Shaping a minibinder for a NUDIX hydrolase

A phenylalanine, one of an adjacent pair on a surface loop, is the landmark of this site on a NUDIX hydrolase from Hydrogenophilaceae. Around it lie other loops, a strand histidine, several charged side chains and a glycine-rich N-terminal tail.

Target sequence: MKGGALGGARGIPTAVQVLLLNPKKEVLFQLRRGTGFFDGYWSLPGGHVEPDESLGAAACRELAEELGITVQACDLHPIGVIHRRSDTNRIEFLFSLVRWQGTPLLCEPHRAHALQWAPQDTPPAPLVPYLEAIWTKLGKQWFFELGW

Starting minibinder, 87 residues: QEPIYKGGFLTEEATEKMASNALQVLKEGEDGSRSKRDLRYIVEDLLDMMYINMGDDYLEMVLSKAREMGLSESLLEWIREIAEELE

The two are predicted to dock like this:
Amino acid sequence: MKGGALGGARGIPTAVQVLLLNPKKEVLFQLRRGTGFFDGYWSLPGGHVEPDESLGAAACRELAEELGITVQACDLHPIGVIHRRSDTNRIEFLFSLVRWQGTPLLCEPHRAHALQWAPQDTPPAPLVPYLEAIWTKLGKQWFFELGW
Amino acid sequence: QEPIYKGGFLTEEATEKMASNALQVLKEGEDGSRSKRDLRYIVEDLLDMMYINMGDDYLEMVLSKAREMGLSESLLEWIREIAEELE
């Protein structure tokens, strides 16, 4: 049988992704490298939610690890949820963020090759397919189901 | 960009490419450059992708390809152990 999530006891993996918006209304993108999946595609900072970790805590931790910035969970604004099936069966929680301490730097060069600020309406290409599919609908639609 | 989906699944070509890339990352990670936690996530995602797109024979397909690519027998056993935990 195709099309189902692997394993029955573990549930569906969850992840967070964050749109960092600077005062110029640009979003920070990462070029994936060394991840095995969609390497060479642009994506957002983020990652897996760990056991016993809230979504907000996961976002703050990932931003510290990947970009070296300090973020308060109360400054994260949820903007959408993607339930996707393609390379994985996964639920992605998307946040926006306009405030942080520090300057984003590429702190994990084994997982990303480059960082790029780009206007929100002209993201770099190629975007990971699940972001590409929903990008122009953010702010207009809250829930997305892809690959079902 | 070229389509990577057909009928809600990855194409066979995209699946094969991503599987090869993930296995290469695992192979290179045996030198200790990656945490065990990070490598485990890659294994889990690889197994999930192969199950979703290739069906019930997913594990043997992964192990066969890993063997072809020269991944160690200890890594193949670890992949099998993770698959059993997820099933």
């Amino acid at each position: 049988m195709k099309g189902g999530a692997l394993g029955g006891a573990r549930g569906i993996p969850t992840a967070v992704q964050v749109l960092l918006l600077n005062p110029k209304k640009e979003v920070l993108f990462q070029l994936r490298r060394g991840t095995g999946f969609f390497d060479g595609y642009w994506s957002l900072p983020g990652g897996h939610v760990e056991p016993d970790e809230s979504l907000g805590a996961a976002a703050c931790r990932e931003l510290a690890e990947e970009l070296g910035i300090t973020v308060q969970a109360c400054d994260l604004h949820p903007i959408g949820v993607i339930h996707r099936r393609s390379d994985t069966n996964r639920i992605e929680f998307l946040f926006s963020l306009v405030r942080w301490q520090g300057t984003p730097l590429l702190c994990e060069p084994h997982r990303a090759h480059a960082l790029q600020w780009a206007p929100q309406d002209t993201p770099p290409a190629p975007l990971v397919p699940y972001l590409e599919a929903i990008w122009t609908k953010l702010g207009k639609q809250w829930f997305f189901e892809l690959g079902w | 960009q070229e389509p990577i989906y057909k009928g809600g699944f990855l194409t066979e070509e995209a699946t094969e490419k991503m599987a090869s890339n993930a296995l290469q990352v695992l192979k290179e990670g045996e030198d200790g450059s990656r945490s065990k936690r990070d490598l485990r996530y890659i294994v889990e995602d690889l197994l999930d992708m192969m199950y979703i797109n290739m069906g019930d024979d997913y594990l043997e397909m992964v192990l066969s390809k890993a063997r072809e690519m020269g991944l160690s027998e200890s890594l193949l056993e670890w992949i099998r152990e993770i698959a059993e935990e997820l099933e």

All structures and binding effects described here are calculated, and none is measured. Each mutant is made from the best design so far, the incumbent, and compared with it. Changes are always in the binder, and residues of the target are marked as such.

What does L86→F do, where the leucine lies against target L6 and shares a backbone hydrogen bond with target G7? Predicted binding is about the same, and the starting design stays. The ring touches target L6 and R10 while the hydrogen bond disappears, perhaps an even trade.

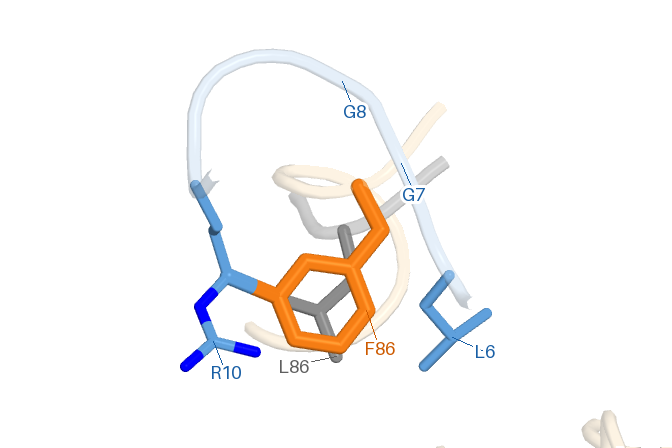
L86→F beside target L6, G7, G8 and R10, with the old side chain gray, the new one orange and target residues blue. Dashes in these pictures mark polar contacts in a single prediction; the discussion ignores those that don't recur across predictions.

How do I42→Y and N53→Y fare together, when I42 grazes target T35 and F37, and N53 hydrogen bonds to the backbone of target S86? The calculation strongly disfavors them. The mutant cannot be placed reliably on the target. Two large rings on the binder's second helix may crowd the interface, though neither can be blamed alone.

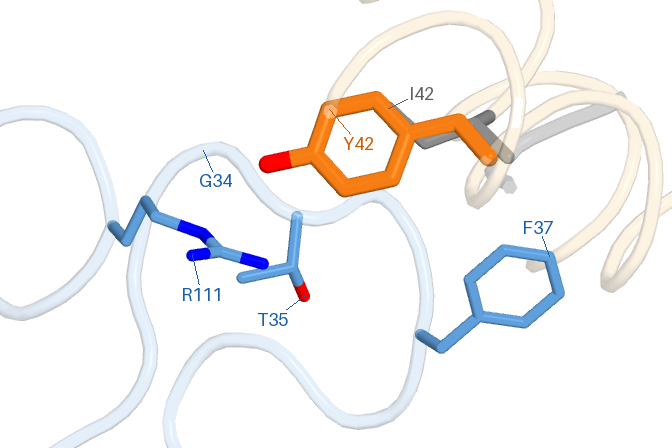
I42→Y with target G34, T35, F37 and R111.

What follows from F9→H, D38→Y, M49→F and M54→Y? Beforehand, F9 touches target R85, D38 forms a salt bridge with target R111, M49 meets target F37 and D87, and M54 has no lasting partner. Predicted binding is weaker. Y38 reaches target G34 and R111, but H9 and Y54 hold nothing steadily, and F49 lacks the methionine's backbone hydrogen bond to target D87. The lost contacts, including the salt bridge, may outweigh the new ones.

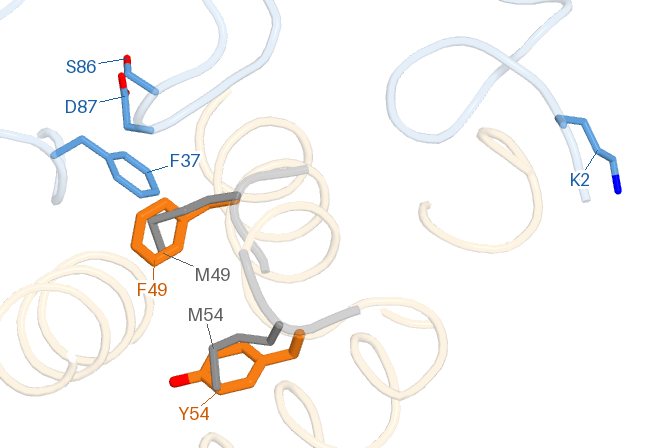
M49→F and M54→Y with target K2, F37, S86 and D87.

What about D38→W, D45→I, D48→R and E87→W? D38 pairs with target R111 and D45 with target R90, D48 hydrogen bonds to the target backbone at L6 and N89, and E87 skims the target's tail. This set is predicted to be severely damaging, and its bound arrangement is uncertain. Removing four acids and adding a positive charge probably suits an arginine-rich site poorly.

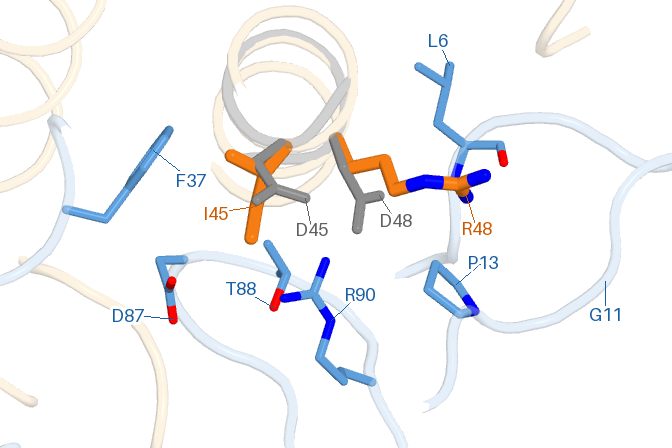
D45→I and D48→R, laid onto the earlier design's pose, with target L6, P13, F37, T88 and R90.

Does Q1→N matter, at a terminus that only brushes target Y41, P126 and L127? The calculation is indifferent, and the change is not kept. N1 finds no consistent partner, suggesting that this end of the chain contributes little.

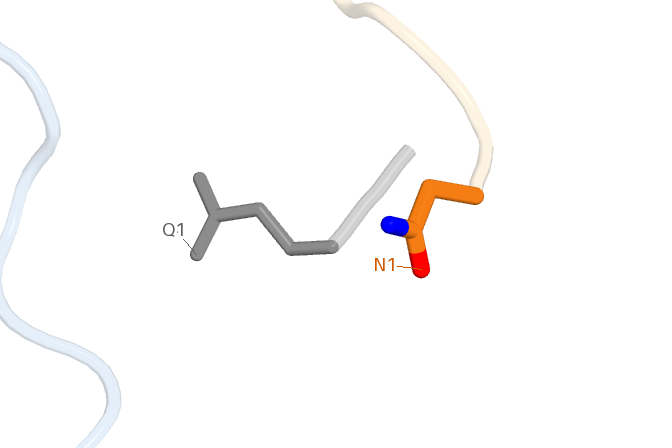
Q1→N, with the old binder laid onto the new pose and no target residue near enough to draw.

What happens with M18→L and Y51→W, where M18 rests on target F38 and Y51 on target L6? The pair is disfavored by the calculation. No dependable placement emerges, so contacts cannot explain the result or divide the blame.

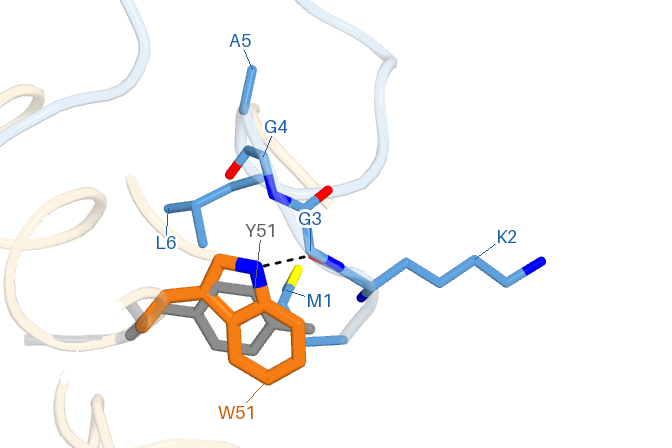
Y51→W beside target residues M1 through L6.

How does I4→P fare, given that the isoleucine touches target F38 and P129? It is predicted to be tolerated, without displacing the incumbent. Proline keeps only the contact with target P129, while binder E44 gains a salt bridge to target R10. This loop position appears to allow some variety.

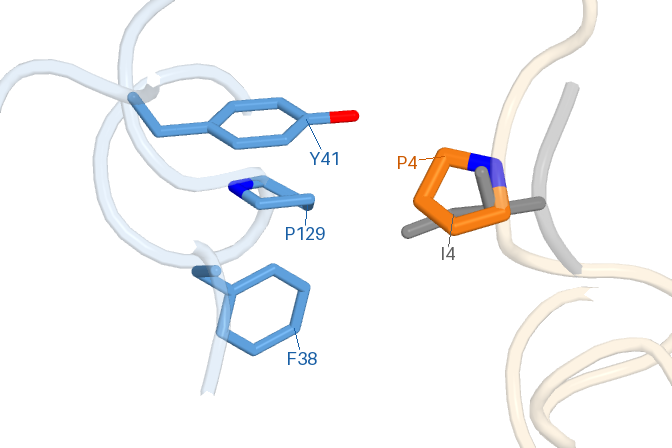
I4→P with target F38, Y41 and P129.

What does D45→I do alone, replacing an aspartate that lies against target F37 and T88 and pairs with target R90? Predicted binding is far weaker, and the mutant has no trustworthy position on the target. Isoleucine cannot form a salt bridge, so it probably leaves the arginine's charge uncompensated. This change could by itself account for the poor showing of the earlier mutant that contains it.

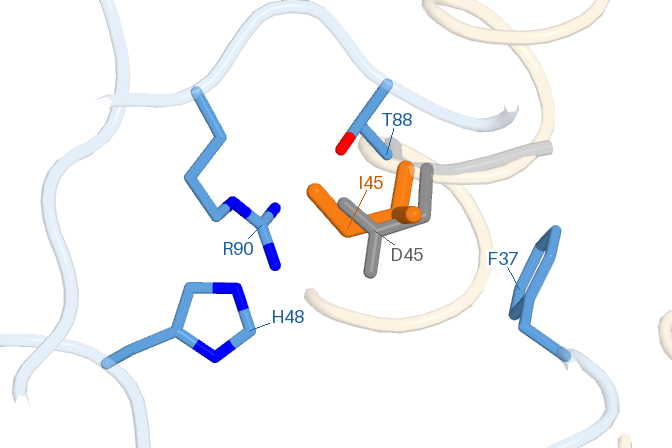
D45→I, laid onto the earlier design's pose, with target F37, H48, T88 and R90.

What comes of I4→L with I52→F, when I4 meets target F38 and P129, and I52 sits against target R85, T88 and N89? The calculation favors this mutant, which becomes the incumbent. L4 touches target Y41. F52 contacts target G3, R85 and S86 and makes a backbone hydrogen bond with that glycine, while binder Y5 moves its hydrogen bond from target S86 to D87. Engaging the target's tail may help, but either change could be responsible.

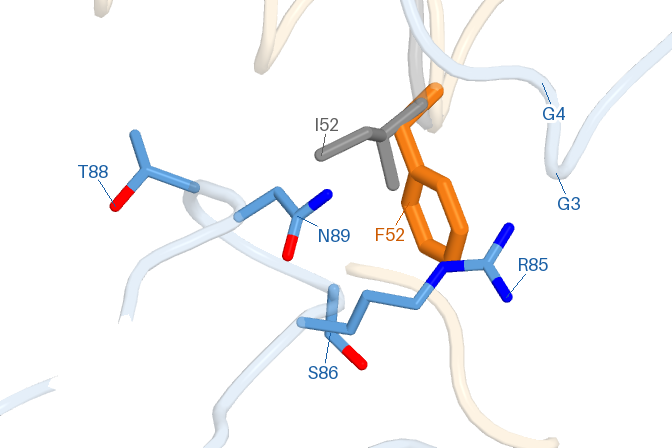
I52→F among target G3, G4, R85, S86, T88 and N89.

What is the effect of Y41→K, where the binder's tyrosine leans on target H48 and hydrogen bonds to target E50? It is predicted to be very damaging. The lysine makes only glancing contact with target E65 and R111, and binder R37 trades its salt bridge with target E50 for one with target E65. Despite the nearby acids, a flexible positive side chain seems a poor substitute for a flat ring against the histidine.

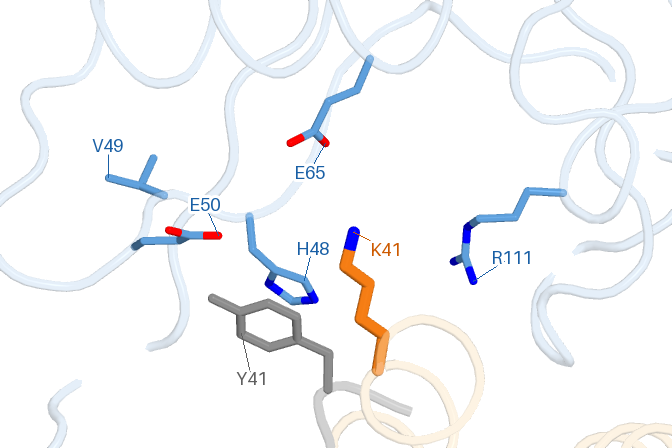
Binder Y41→K with target H48, V49, E50, E65 and R111.

And I42→T, at the isoleucine that lightly touches target T35 and F37? Predicted binding is stronger, so T42 joins L4 and F52 in the incumbent. Threonine touches the same two residues just as lightly. Elsewhere, L4 gains target F38, and D48 exchanges its hydrogen bond to target N89 for a salt bridge with target R10. Local contacts do not explain the gain, although a preference for a small side chain would also fit the earlier tyrosine mutant.

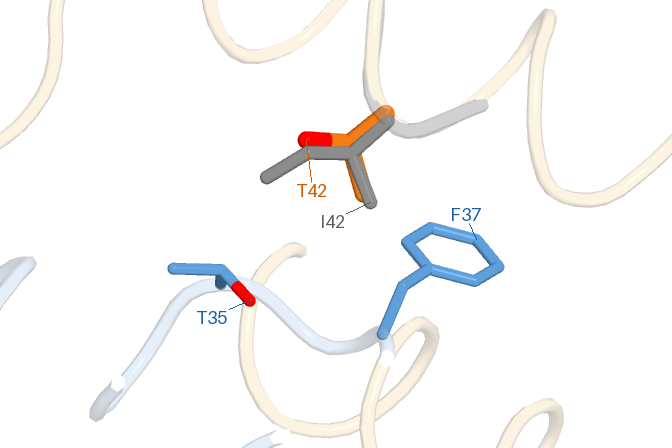
I42→T beside target T35 and F37.

What does D48→N do, now that the aspartate pairs with target R10? The calculation disfavors it heavily. N48 touches target L6 and T88 and hydrogen bonds to the leucine's backbone, but the salt bridge is gone and binder R40 lies near target R10. In this incumbent, the acid may be needed to hold the target's tail favorably.

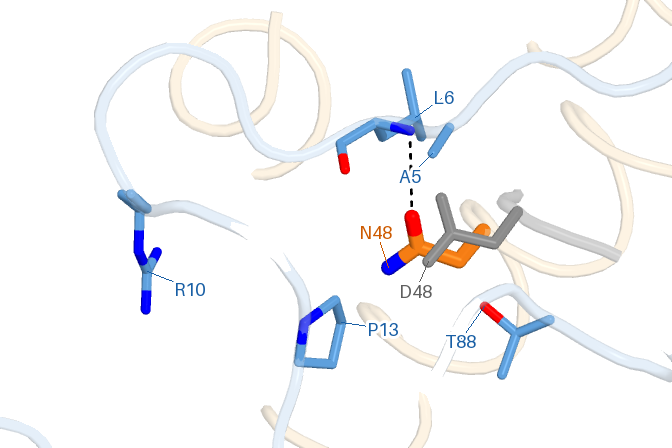
D48→N with target A5, L6, R10, P13 and T88.

How do Y5→W, G8→N, F9→W and D38→Q fare? Y5 rests on target S86 and P129 and F9 on target K2 and G3, while G8 and D38 just reach target S86 and R111, respectively. Predicted binding weakens. The tryptophans keep those partners, W9 adds target R85, N8 meets target G147, and Q38 hydrogen bonds to target E108, while binder L86 loses its backbone bond to target G7. Added contacts need not mean improvement, and these reveal no clear culprit.

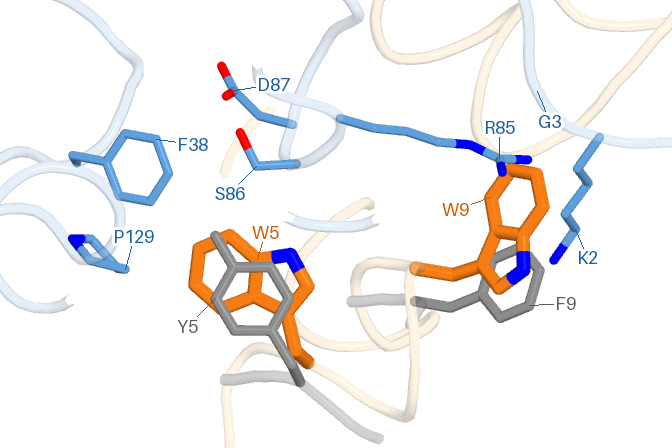
Y5→W and F9→W with target K2, G3, F38, R85, S86, D87 and P129.

What if M18→Q accompanies D48→N, where M18 touches target F38 and D48 pairs with target R10? The combination is predicted to be highly damaging. Q18 lies against target F37 and hydrogen bonds to the backbone of target F38. N48 again turns to target L6 with no salt bridge, and the glutamine apparently cannot make up for that.

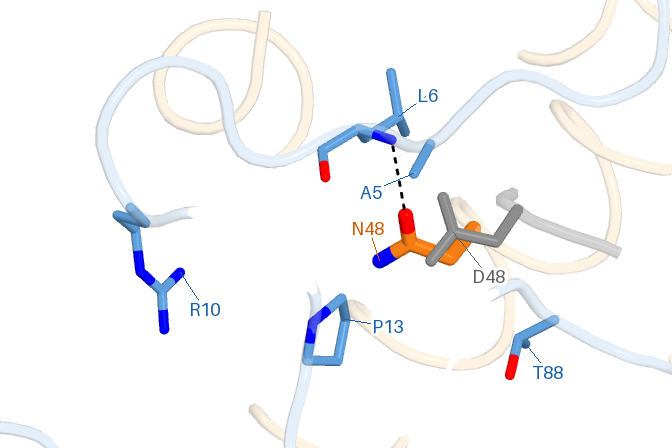
D48→N in the double mutant, with target A5, L6, R10, P13 and T88.

What results from F9→K, M18→Q, D48→N and F52→V together? In the incumbent, F9 touches target K2 and G3, M18 meets target F38, D48 pairs with target R10, and F52 contacts target G3, R85 and S86. Predicted binding is far stronger, and all four changes are carried forward. K9 reaches target G147, and Q18 touches target F37 and F38, hydrogen bonding to the latter's backbone. N48 now lies against target T88 and N89 and bonds to the backbone of the latter, V52 fits against target R85, T88 and N89, and Y5 gains contacts with target F38, S86 and D87.

Only K9 and V52 distinguish this mutant from the previous one, so one or both account for the reversal. Removing two rings that face the target's tail may let the binder settle against the target loop from R85 to N89, where a neutral amide at position 48 is useful.

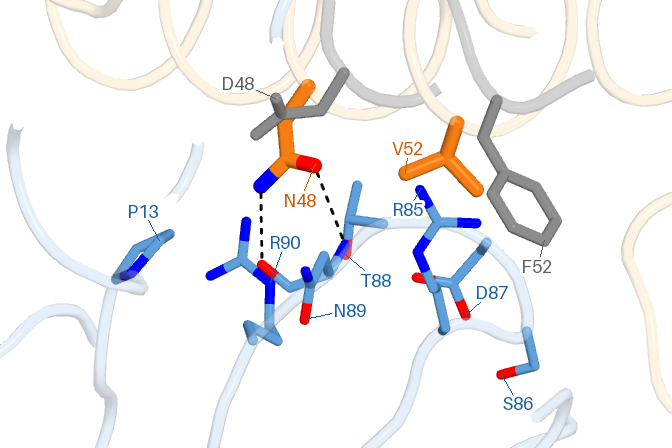
F52→V and D48→N with target P13 and residues R85 through R90.

What does Y5→H do, where the tyrosine touches target F38, S86, D87 and P129 and hydrogen bonds to the serine and aspartate? It is disfavored by the calculation. Histidine keeps contact with target S86 and P129 but makes neither hydrogen bond, probably because it lacks the reach of the tyrosine's hydroxyl.

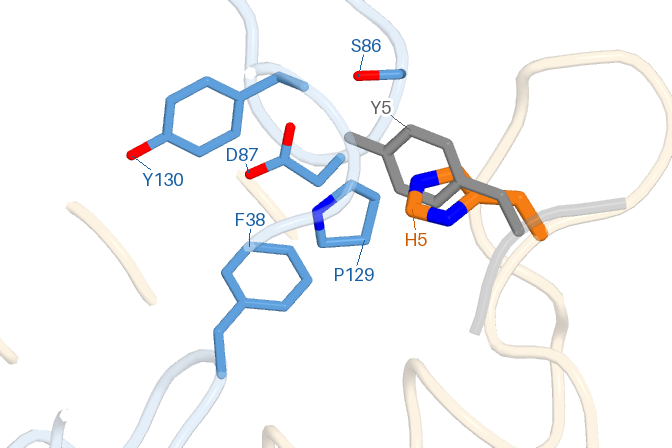
Y5→H with target F38, S86, D87, P129 and Y130.

Does D56→N make a difference, at a loop residue with no regular target partner? Predicted binding is essentially unchanged, and the incumbent stays. N56 only skims target K2, G3 and G4, so the charge here seems unimportant.

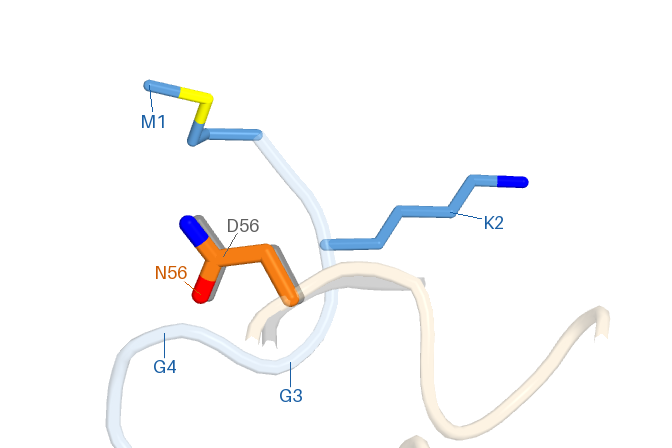
D56→N near target M1, K2, G3 and G4.

The best design overall differs from the start by I4→L, F9→K, M18→Q, I42→T, D48→N and I52→V. Its predicted binding is far stronger than that of the starting design, and its interface is modelled with confidence.

Final sequence: QEPLYKGGKLTEEATEKQASNALQVLKEGEDGSRSKRDLRYTVEDLLNMMYVNMGDDYLEMVLSKAREMGLSESLLEWIREIAEELE

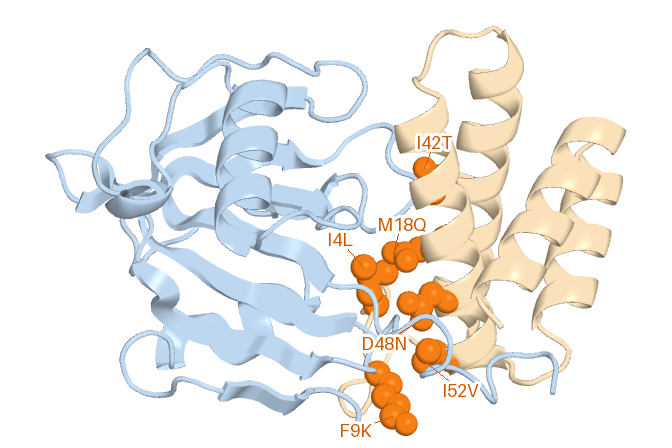
The whole final complex, with the target pale blue, the binder pale orange and the side chains that differ from the start as orange spheres.

The predictions favor a binder anchored by its second helix, with an acid at position 45 facing target R90 and a tyrosine at 41 against target H48. On the same helix, R37 pairs with target E50 and E65, M49 covers target F37, and threonine is preferred to isoleucine at 42. In the binder's opening loop, a tyrosine at 5 spans target F38, S86, D87 and P129, with leucine at 4 alongside. Lysine at 9, glutamine at 18 against the target's phenylalanine pair, and asparagine at 48 with valine at 52 against target T88 and N89 are favored as a set.

The calculations argue against making position 45 hydrophobic, putting lysine at 41, shortening the ring at 5, or neutralizing 48 while phenylalanines remain at 9 and 52. Mutants that introduce several bulky aromatics at once are also disfavored. What this target is predicted to reward is a preserved salt bridge and well-placed tyrosines, surrounded by modestly sized side chains that fit its loops and hydrogen bond to their backbone.